Target, transcription elongation factor GreA from Bacteria candidate phyla: MATYITKEGLKKLEEELKELKTTKRQEIAARLRKAISFGDLSENFDYHNAKEEQEMLERKIIEIGEKIHTSEVVGKSTGNGAVQIGSNVELKDGTENITYTIVTALEADPISGKISVESPIGSALLLKKKGDKVKIETPNGSIDYLVVKIS

Starting minibinder: SMEVLIRLKKAESITESEINAYSRAIRLMESRGDKKEARRLRRERKKLDKELIEILNLILEEYSKM

Backbone model:
């Protein structure tokens, strides 16, 4: 299943991956070479410490690489009229209007109206357009909303 | 490639084991007061230390291709 990310978020992941693959690898390699020169690897705390850090580094490189690979870049909904991450969505259920901001799971704050794209409400709103009707299931039953405005 | 990296890491592990074996032998000779043999074993271990550094450099080179 795809994970959603902004262009800025993707750029930050790519920059972190580059730093780990270049600068961090070289730093740890230099520590390993120095530790080996002292001999007696079995009692060499610096060697074992640097080896552990190397293993952790390579796992993190794989993890970030997979995150980049499985992520889909999403934009704000100003050009195509569809609800996306970052959109403010105004809904109407007859007499009352409710506004939600669609965000990533990490940014979710229901009290402030920020709902996750992965939540039932957020997922039901994703890709909807102005004028669309959306059925949301609640513990008290289904509620029909009309998408009034997307910004 | 991943195949090359796997072979290099296997060589690394074997070389580490050889270095550790020399270290144990060195400690035994030192405990017996045989300084001449301890120095000889240290010279042999140092050759393996250089080999391990060379393997590390090859591993780093292989990582840079990924």
């Amino acid at each position: 299943m795809a994970t959603y990310i902004t262009k800025e978020g993707l750029k930050k992941l790519e920059e972190e991956l580059k730093e780990l693959k270049t600068t961090k690898r070289q730093e740890i390699a230099a520590r390993l070479r120095k530790a080996i020169s002292f001999g007696d690897l079995s009692e060499n705390f610096d060697y074992h410490n640097a080896k552990e850090e190397q293993e952790m580094l390579e796992r993190k490189i794989i993890e970030i690489g997979e995150k980049i690979h499985t992520s889909e870049v999403v934009g704000k909904s100003t050009g195509n009229g569809a609800v996306q991450i970052g959109s403010n969505v105004e809904l109407k259920d007859g007499t009352e209007n409710i506004t939600y901001t669609i965000v990533t799971a990490l940014e979710a704050d229901p009290i402030s109206g920020k709902i996750s794209v992965e939540s039932p409400i957020g997922s039901a709103l994703l890709l909807k357009k102005k004028g669309d009707k959306v059925k949301i299931e609640t513990p008290n039953g289904s509620i029909d909303y009309l998408v009034v405005k997307i910004s | 490639s991943m195949e090359v990296l796997i072979r290099l890491k296997k060589a690394e592990s074997i070389t580490e084991s050889e270095i550790n074996a020399y270290s144990r032998a060195i400690r035994l000779m030192e405990s017996r007061g045989d300084k001449k043999e301890a120095r000889r074993l240290r010279r042999e271990r140092k050759k393996l230390d250089k080999e391990l550094i060379e393997i590390l450099n090859l591993i780093l080179e292989e990582y840079s291709k990924m």

Every structure and every effect on binding described here comes from computation, not experiment.

## Design 1

On the binder's second helix, Ile53 goes to Leu and Tyr63 to His. Ile53 rests against target Arg33 and Ile36, while Tyr63 lies against target Glu58 and has a backbone hydrogen bond with target Arg25.

The predicted effect on affinity is detrimental, so the starting binder remains the parent sequence. Leu53 keeps the same partners, and His63 touches Arg25 and Glu58 without the hydrogen bond. That loss may matter, but either mutation could be responsible.

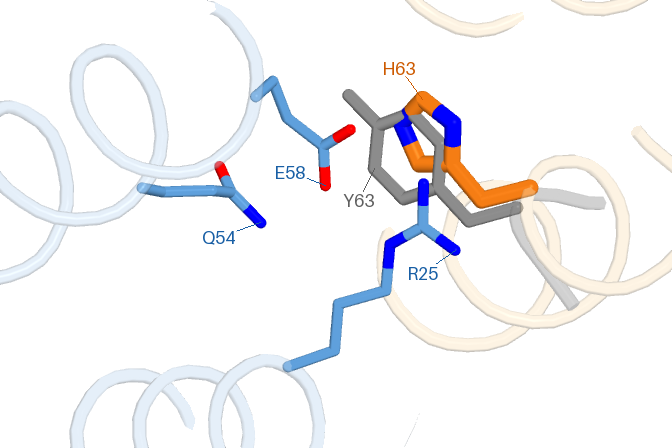
Tyr63 to His beside target Arg25, Gln54 and Glu58, with the old side chain gray, the new one orange and target residues blue. In every panel, a dashed line is a polar contact in that particular model; the text follows the consensus of the predictions, so the two can differ.

## Design 2

Tyr63 to Arg replaces the ring lying against target Glu58, and Ser64 to Asn changes a neighbor that grazes target Arg25.

Next to the parent sequence, this variant is predicted to bind better, and both mutations carry forward. Arg63 keeps the backbone hydrogen bond and adds a salt bridge to Glu58, while Asn64 brushes target Lys21, Arg25 and Gln26. The charge pair plausibly outweighs looser packing at binder Leu56 and Leu60, though its effect is not isolated.

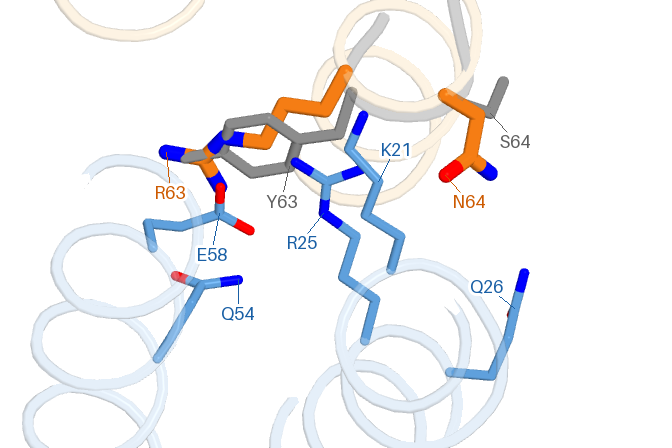
Tyr63 to Arg and Ser64 to Asn, with target Lys21, Arg25, Gln26, Gln54 and Glu58.

## Design 3

Leu56 to Lys alters a second-helix residue in light contact with target Leu32 and Ile36.

The calculations indicate that this strongly disfavors complex formation, and it is dropped. No reliable bound arrangement emerges. A charge is probably costly beside these hydrophobic side chains.

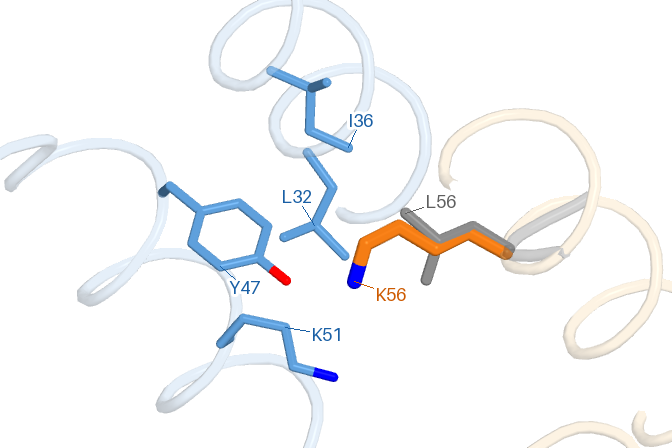
Leu56 to Lys, overlaid on the parent's pose, with target Leu32, Ile36, Tyr47 and Lys51.

## Design 4

The mutations are Ser17 to Asp, Asp49 to Lys and Leu60 to Val. Ser17, on the first helix, has no lasting target contact. On the second, Asp49 meets target Ile36 and Leu60 meets target Arg25.

Together they raise predicted affinity and enter the parent sequence. Lys49 still touches Ile36 and hydrogen-bonds to the target backbone at Ile36 and Gly39. Val60 stays against Arg25, and Asp17 has no steady partner. The new bonds are a plausible cause, but any of the three mutations may contribute.

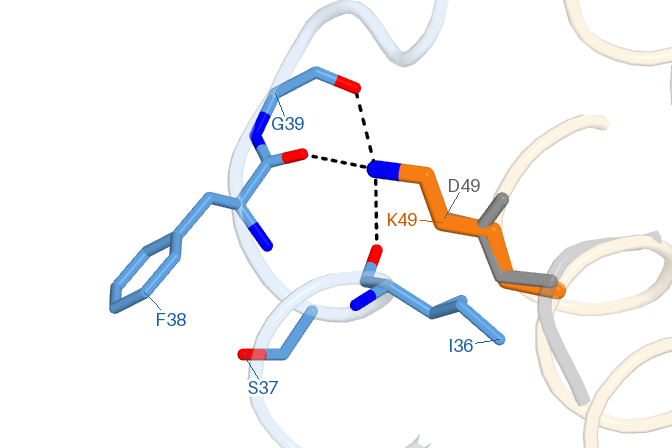
Asp49 to Lys, with target Ile36, Ser37, Phe38 and Gly39.

## Design 5

Ile53 to Tyr and Asn64 to Tyr put rings on the second helix. Ile53 sits against target Arg33 and Ile36, and Asn64 now hydrogen-bonds to target Arg25.

With these mutations, affinity is expected to fall sharply, and neither is kept. The binder cannot be placed with confidence. One or both rings may be too bulky for their sites.

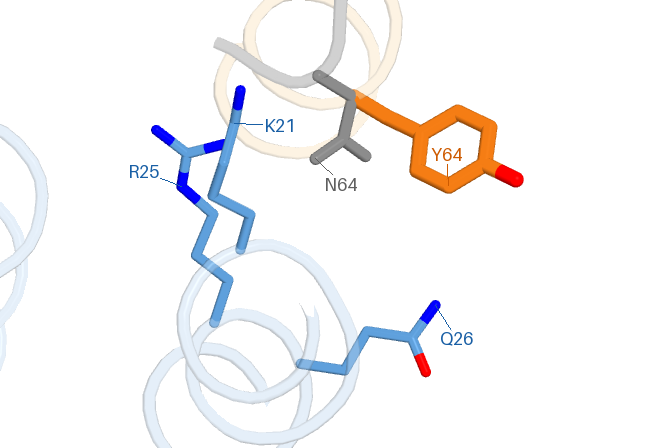
Asn64 to Tyr, with target Lys21, Arg25 and Gln26.

## Design 6

Glu16 to Asn shortens a first-helix side chain that both hydrogen-bonds to target Tyr47 and leans on it.

The computed effect on affinity is unfavorable, so Glu16 stays. Asn16 preserves the hydrogen bond but not the packing, suggesting that glutamate's reach, and perhaps its charge, is useful.

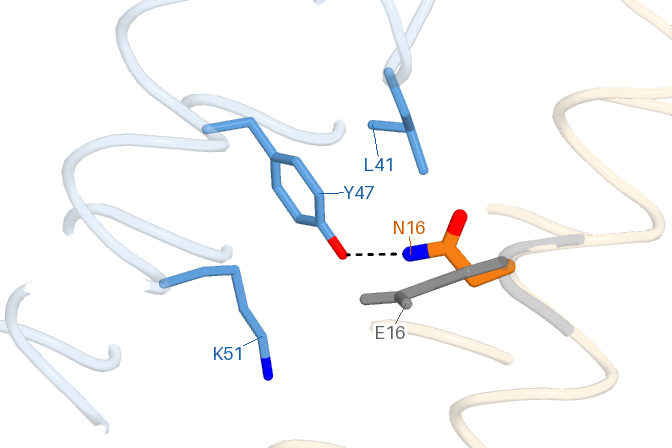
Glu16 to Asn, with target Leu41, Tyr47 and Lys51.

## Design 7

Glu16 to Ile changes the partner of target Tyr47, and Arg63 to Ala changes the residue engaging target Arg25 and Glu58.

Compared with the parent sequence, the variant is modelled as binding worse and is set aside. Ile16 only skims Tyr47, and Ala63 only skims Arg25. Losing the hydrogen bonds and salt bridge probably costs more than binder Leu56 recovers by settling against target Leu32.

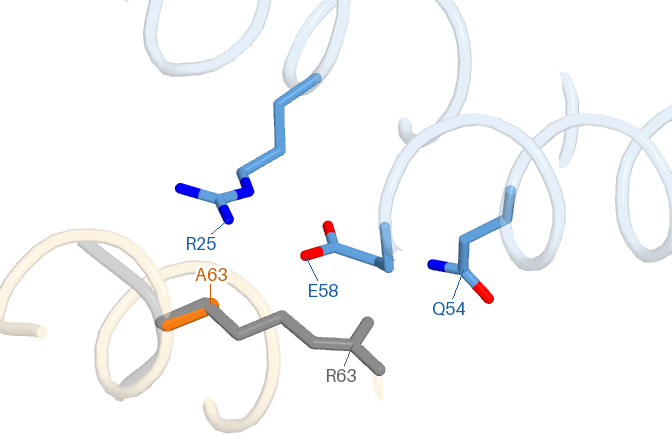
Arg63 to Ala, with target Arg25, Gln54 and Glu58.

## Design 8

This design combines Arg27 to Ala, Leu52 to Ile and Leu56 to Met. First-helix Arg27 forms a salt bridge with target Asp40. On the second helix, Leu52 presses on target Ile36, and Leu56 lightly touches target Leu32 and Ile36.

By calculation, the combination disfavors complex formation, leaving the parent sequence unchanged. Ile52 holds Ile36 and Met56 reaches target Ile36 and Tyr47, but Ala27 has no stable partner. The missing salt bridge is a likely, though unisolated, cause.

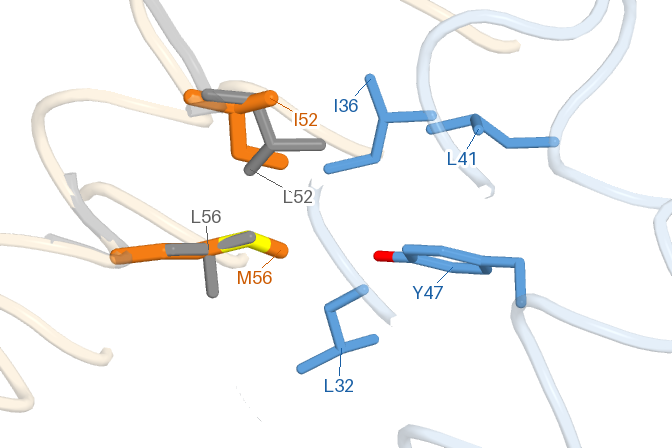
Leu56 to Met and Leu52 to Ile, with target Leu32, Ile36, Leu41 and Tyr47.

## Design 9

Glu16 to Thr comes with Ser23 to Tyr and Lys49 to Tyr. Glu16 engages target Tyr47, first-helix Ser23 grazes target Gly39 and Asp40, and Lys49 bonds to the target backbone at Ile36 and Gly39.

These mutations lower predicted affinity greatly and are discarded. Tyr23 contacts Asp40 and hydrogen-bonds to target Glu43, while Tyr49 covers Ile36 and Gly39 and bonds to the Asp40 backbone. However, Thr16 hardly reaches Tyr47, and binder Arg27 loses its salt bridge. The rings may crowd it away from Asp40.

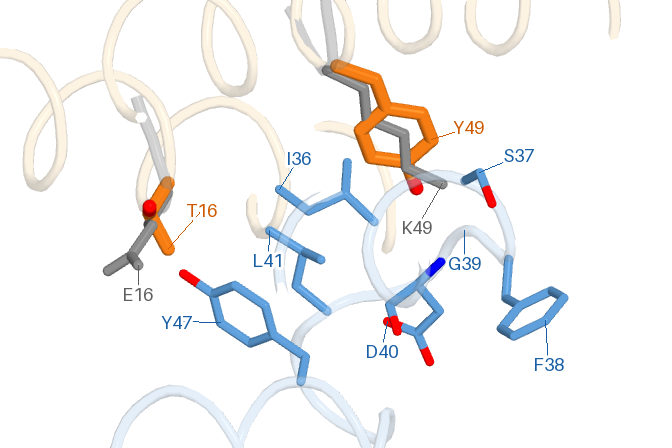
Lys49 to Tyr and Glu16 to Thr, with target Ile36 through Leu41 and Tyr47.

## Design 10

Ile53 to Val trims the side chain facing target Arg33 and Ile36.

With this mutation, predicted affinity stays about level, and the parent sequence keeps Ile53. Val53 touches both residues, so the extra carbon appears dispensable.

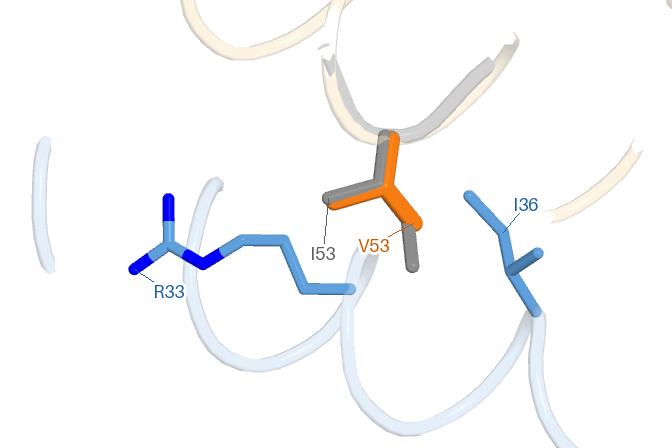
Ile53 to Val, with target Arg33 and Ile36.

## Design 11

Asn64 to Trp replaces a hydrogen-bond partner of target Arg25 near the binder's C terminus.

The predicted effect on affinity is severely detrimental, and Asn64 stays. Trp64 lies against target Thr22 instead, and binder Val60 loses its contact with Arg25. The large ring may displace this end of the helix.

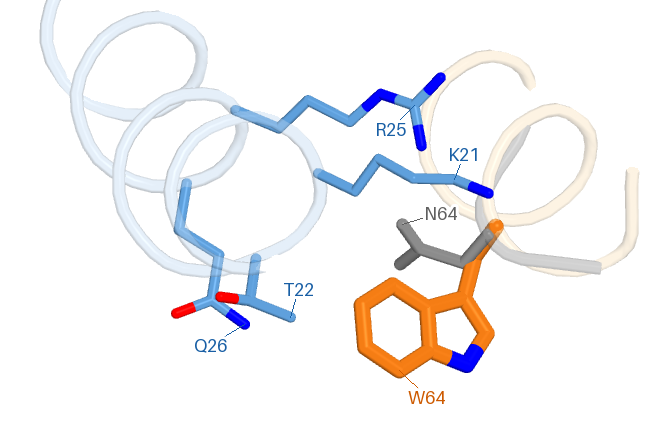
Asn64 to Trp, with target Lys21, Thr22, Arg25 and Gln26.

## Design 12

Val60 to Tyr enlarges a second-helix residue resting on target Arg25.

Against the parent sequence, this variant is predicted to bind worse and is not retained. Tyr60 spreads over target Arg25, Gln26 and Ala29, while target Asp40 gains a hydrogen bond from binder Ser23 and a salt bridge from binder Arg45. These added contacts do not explain the decline.

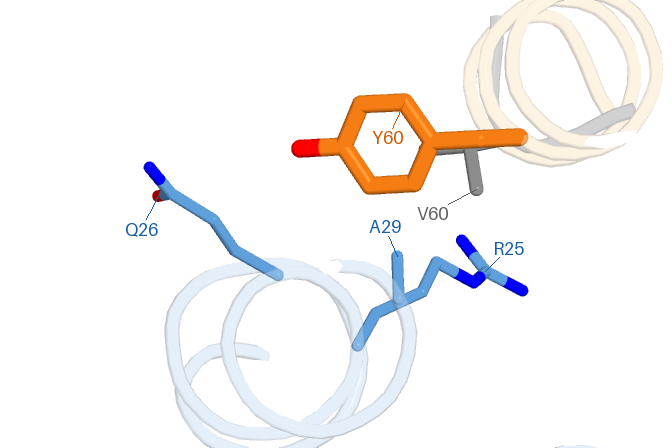
Val60 to Tyr, with target Arg25, Gln26 and Ala29.

## Design 13

Lys49 to Asn swaps the residue bonded to the target backbone at Ile36 and Gly39 for a shorter, neutral one.

The calculations indicate that this favors complex formation, and Asn49 joins the parent sequence. It fits against both residues and keeps the Gly39 hydrogen bond. Binder Ser23 now hydrogen-bonds to target Asp40, which binder Arg45 also contacts. A compact amide may let this target loop sit closer.

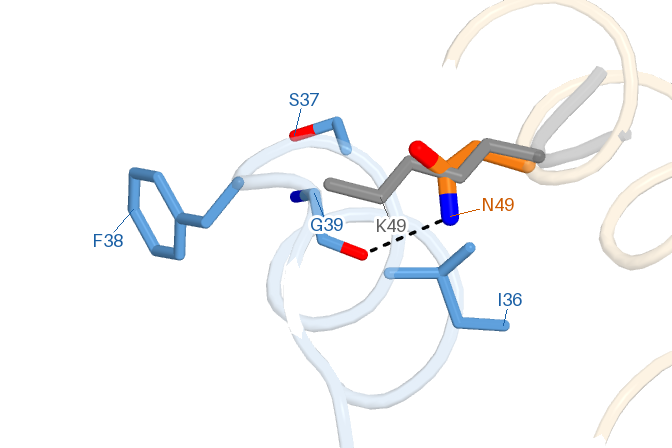
Lys49 to Asn, with target Ile36, Ser37, Phe38 and Gly39.

## Design 14

The mutations are Ser23 to Ala, Arg45 to Gln and Leu52 to Arg. Ser23 hydrogen-bonds to target Asp40, second-helix Arg45 lies along target Gly39 and Asp40, and Leu52 meets target Ile36.

The set lowers computed affinity steeply and is dropped. There is no dependable model of the complex. Weaker contact with the loop, a charge beside Ile36, or both could account for this.

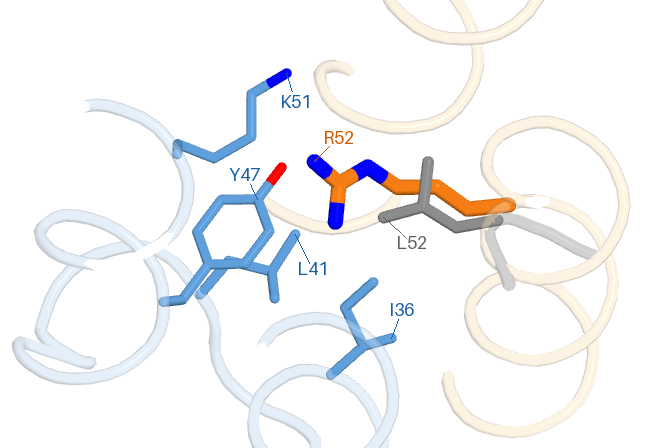
Leu52 to Arg, overlaid on the parent's pose, with target Ile36, Leu41, Tyr47 and Lys51.

## Design 15

Ile53 to Val recurs, now alongside Asn49. Ile53 still faces target Arg33 and Ile36.

Affinity is expected to stay roughly where it is, and the parent sequence stands. Val53 keeps both contacts, and binder Glu16 gains one with target Leu41. Either branched side chain seems to suffice.

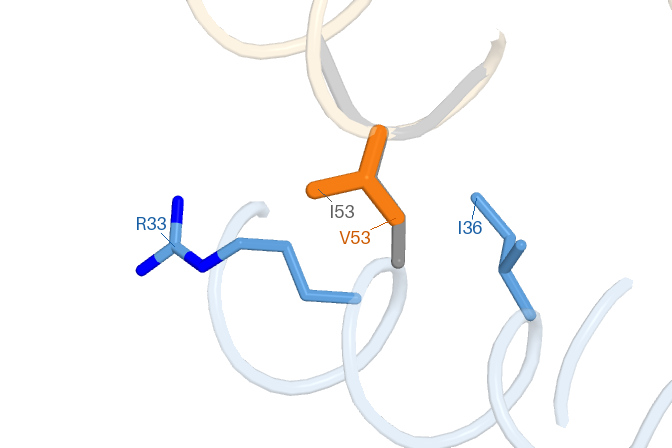
Ile53 to Val beside target Arg33 and Ile36.

## Design 16

Lys46 to Ser changes a second-helix residue with no persistent target contact.

Essentially no effect on affinity is expected, and Lys46 remains. Ser46 also finds no partner, consistent with a position outside the interface.

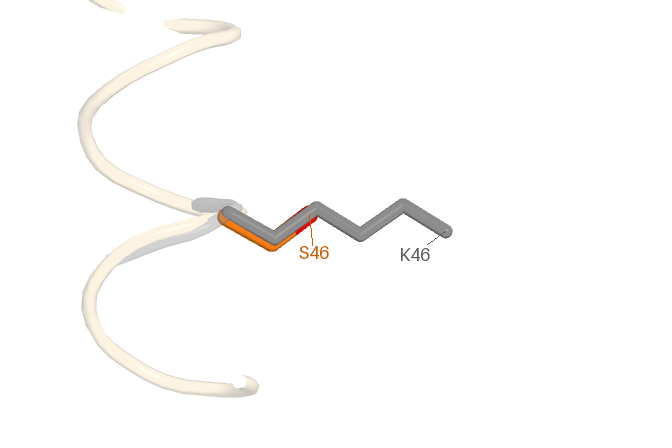
Lys46 to Ser, with no target residue near enough to draw.

## Design 17

Leu52 to Gln makes a contact with target Ile36 more polar, and Asn64 to Ser shortens a residue hydrogen-bonded to target Arg25.

Next to the parent sequence, the variant is predicted to bind about equally well and is not adopted. Gln52 still lies against Ile36. Ser64 only brushes Arg25, and binder Val60 loses its packing there, while binder Glu16 gains packing on target Tyr47. These changes may be minor or may offset one another.

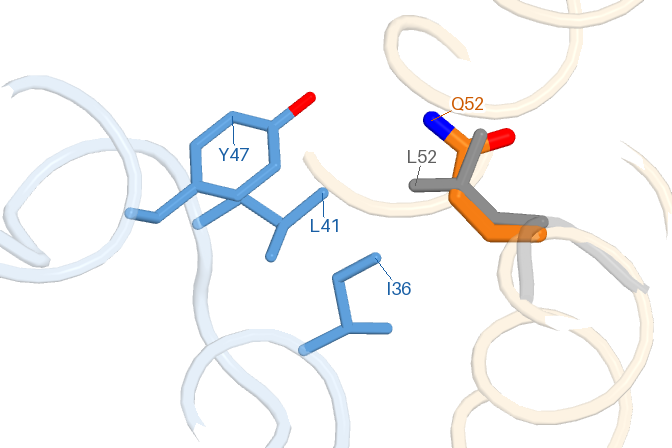
Leu52 to Gln, with target Ile36, Leu41 and Tyr47.

## Design 18

Ile19 to Gln and Asn20 to His, on the first helix, accompany Ile53 to Trp. Ile19 rests on target Leu41, Asn20 skims target Leu41 and Ser42, and Ile53 meets target Arg33 and Ile36.

In the calculations, these mutations strongly disfavor complex formation, and none is kept. Gln19 retains Leu41 and bonds to the target's Gly39 backbone, and His20 settles against Leu41 and Ser42. Trp53 keeps Arg33 but loses Ile36, and binder Asn49 no longer nestles against Gly39. Disturbed packing around the bulky ring is one possible cause.

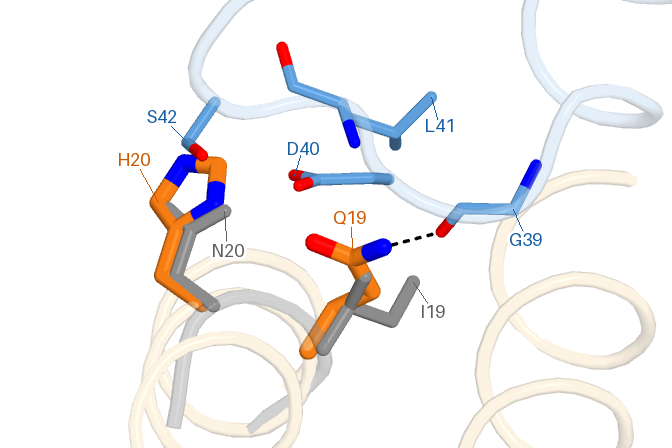
Ile19 to Gln and Asn20 to His, with target Gly39, Asp40, Leu41 and Ser42.

## Design 19

Asn49 to Met replaces the amide that touches target Ile36 and Gly39 and bonds to the latter's backbone.

This mutation lowers predicted affinity, so Asn49 stays. Met49 touches both residues without the hydrogen bond, and binder Arg45 loses contact with target Asp40. Packing alone appears not to replace the polar interaction.

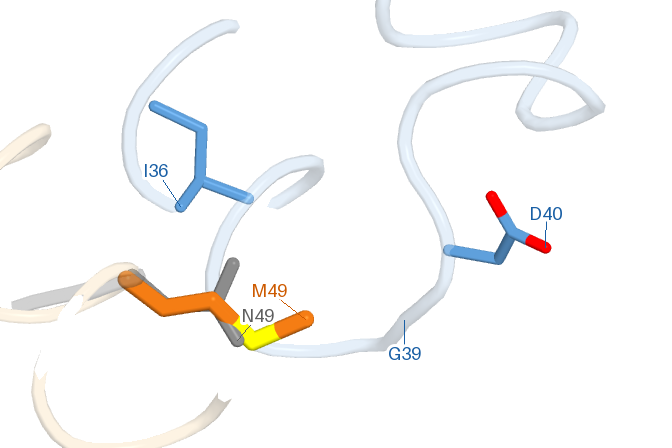
Asn49 to Met, with target Ile36, Gly39 and Asp40.

## What the predictions favor

The best sequence overall is design 13: SMEVLIRLKKAESITEDEINAYSRAIRLMESRGDKKEARRLRRERKKLNKELIEILNLIVEERNKM

It carries Ser17 to Asp, Asp49 to Asn, Leu60 to Val, Tyr63 to Arg and Ser64 to Asn. Its interface is modelled with confidence, and it is predicted to bind far better than the starting binder.

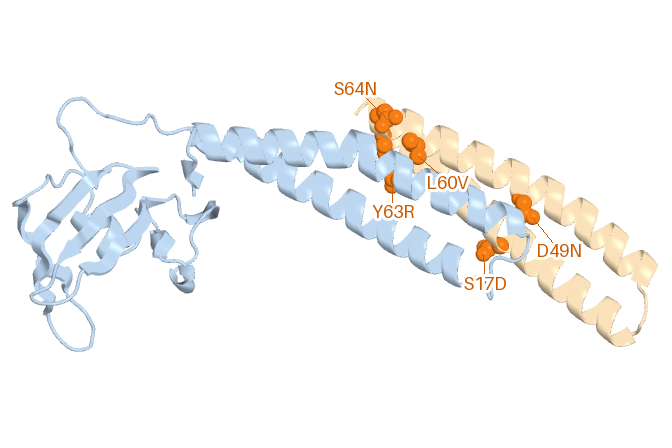
The final complex, with the target pale blue, the binder pale orange and side chains that differ from the start as orange spheres.

At the target's Gly39 and Asp40 loop, the predictions favor polar binder residues: a compact Asn49 to bond to the backbone, with Ser23, Arg27 and Arg45 around the aspartate. Those last three are tested only in combinations. Over target Leu32, Arg33 and Ile36, they favor moderately sized aliphatic residues at binder positions 52, 53 and 56. Val53 is tolerated, as is Gln52 when paired with Ser64.

Toward the edges, they favor binder Glu16 against target Tyr47, a small Val60 against target Arg25, and a positive Arg63 opposite target Glu58. Binder Glu12, Ile19 and Asn57 also contact target Lys51, Leu41 and Arg33, respectively, though none is tested alone.

The predictions argue against Asn16, Met49, Lys56, Tyr60 and Trp64 in the binder and, less directly, against aromatic rings at position 53. Every design that adds a tyrosine or tryptophan fares worse, even when it gains contacts, so modest side chains with well-matched polar partners appear to suit this surface best.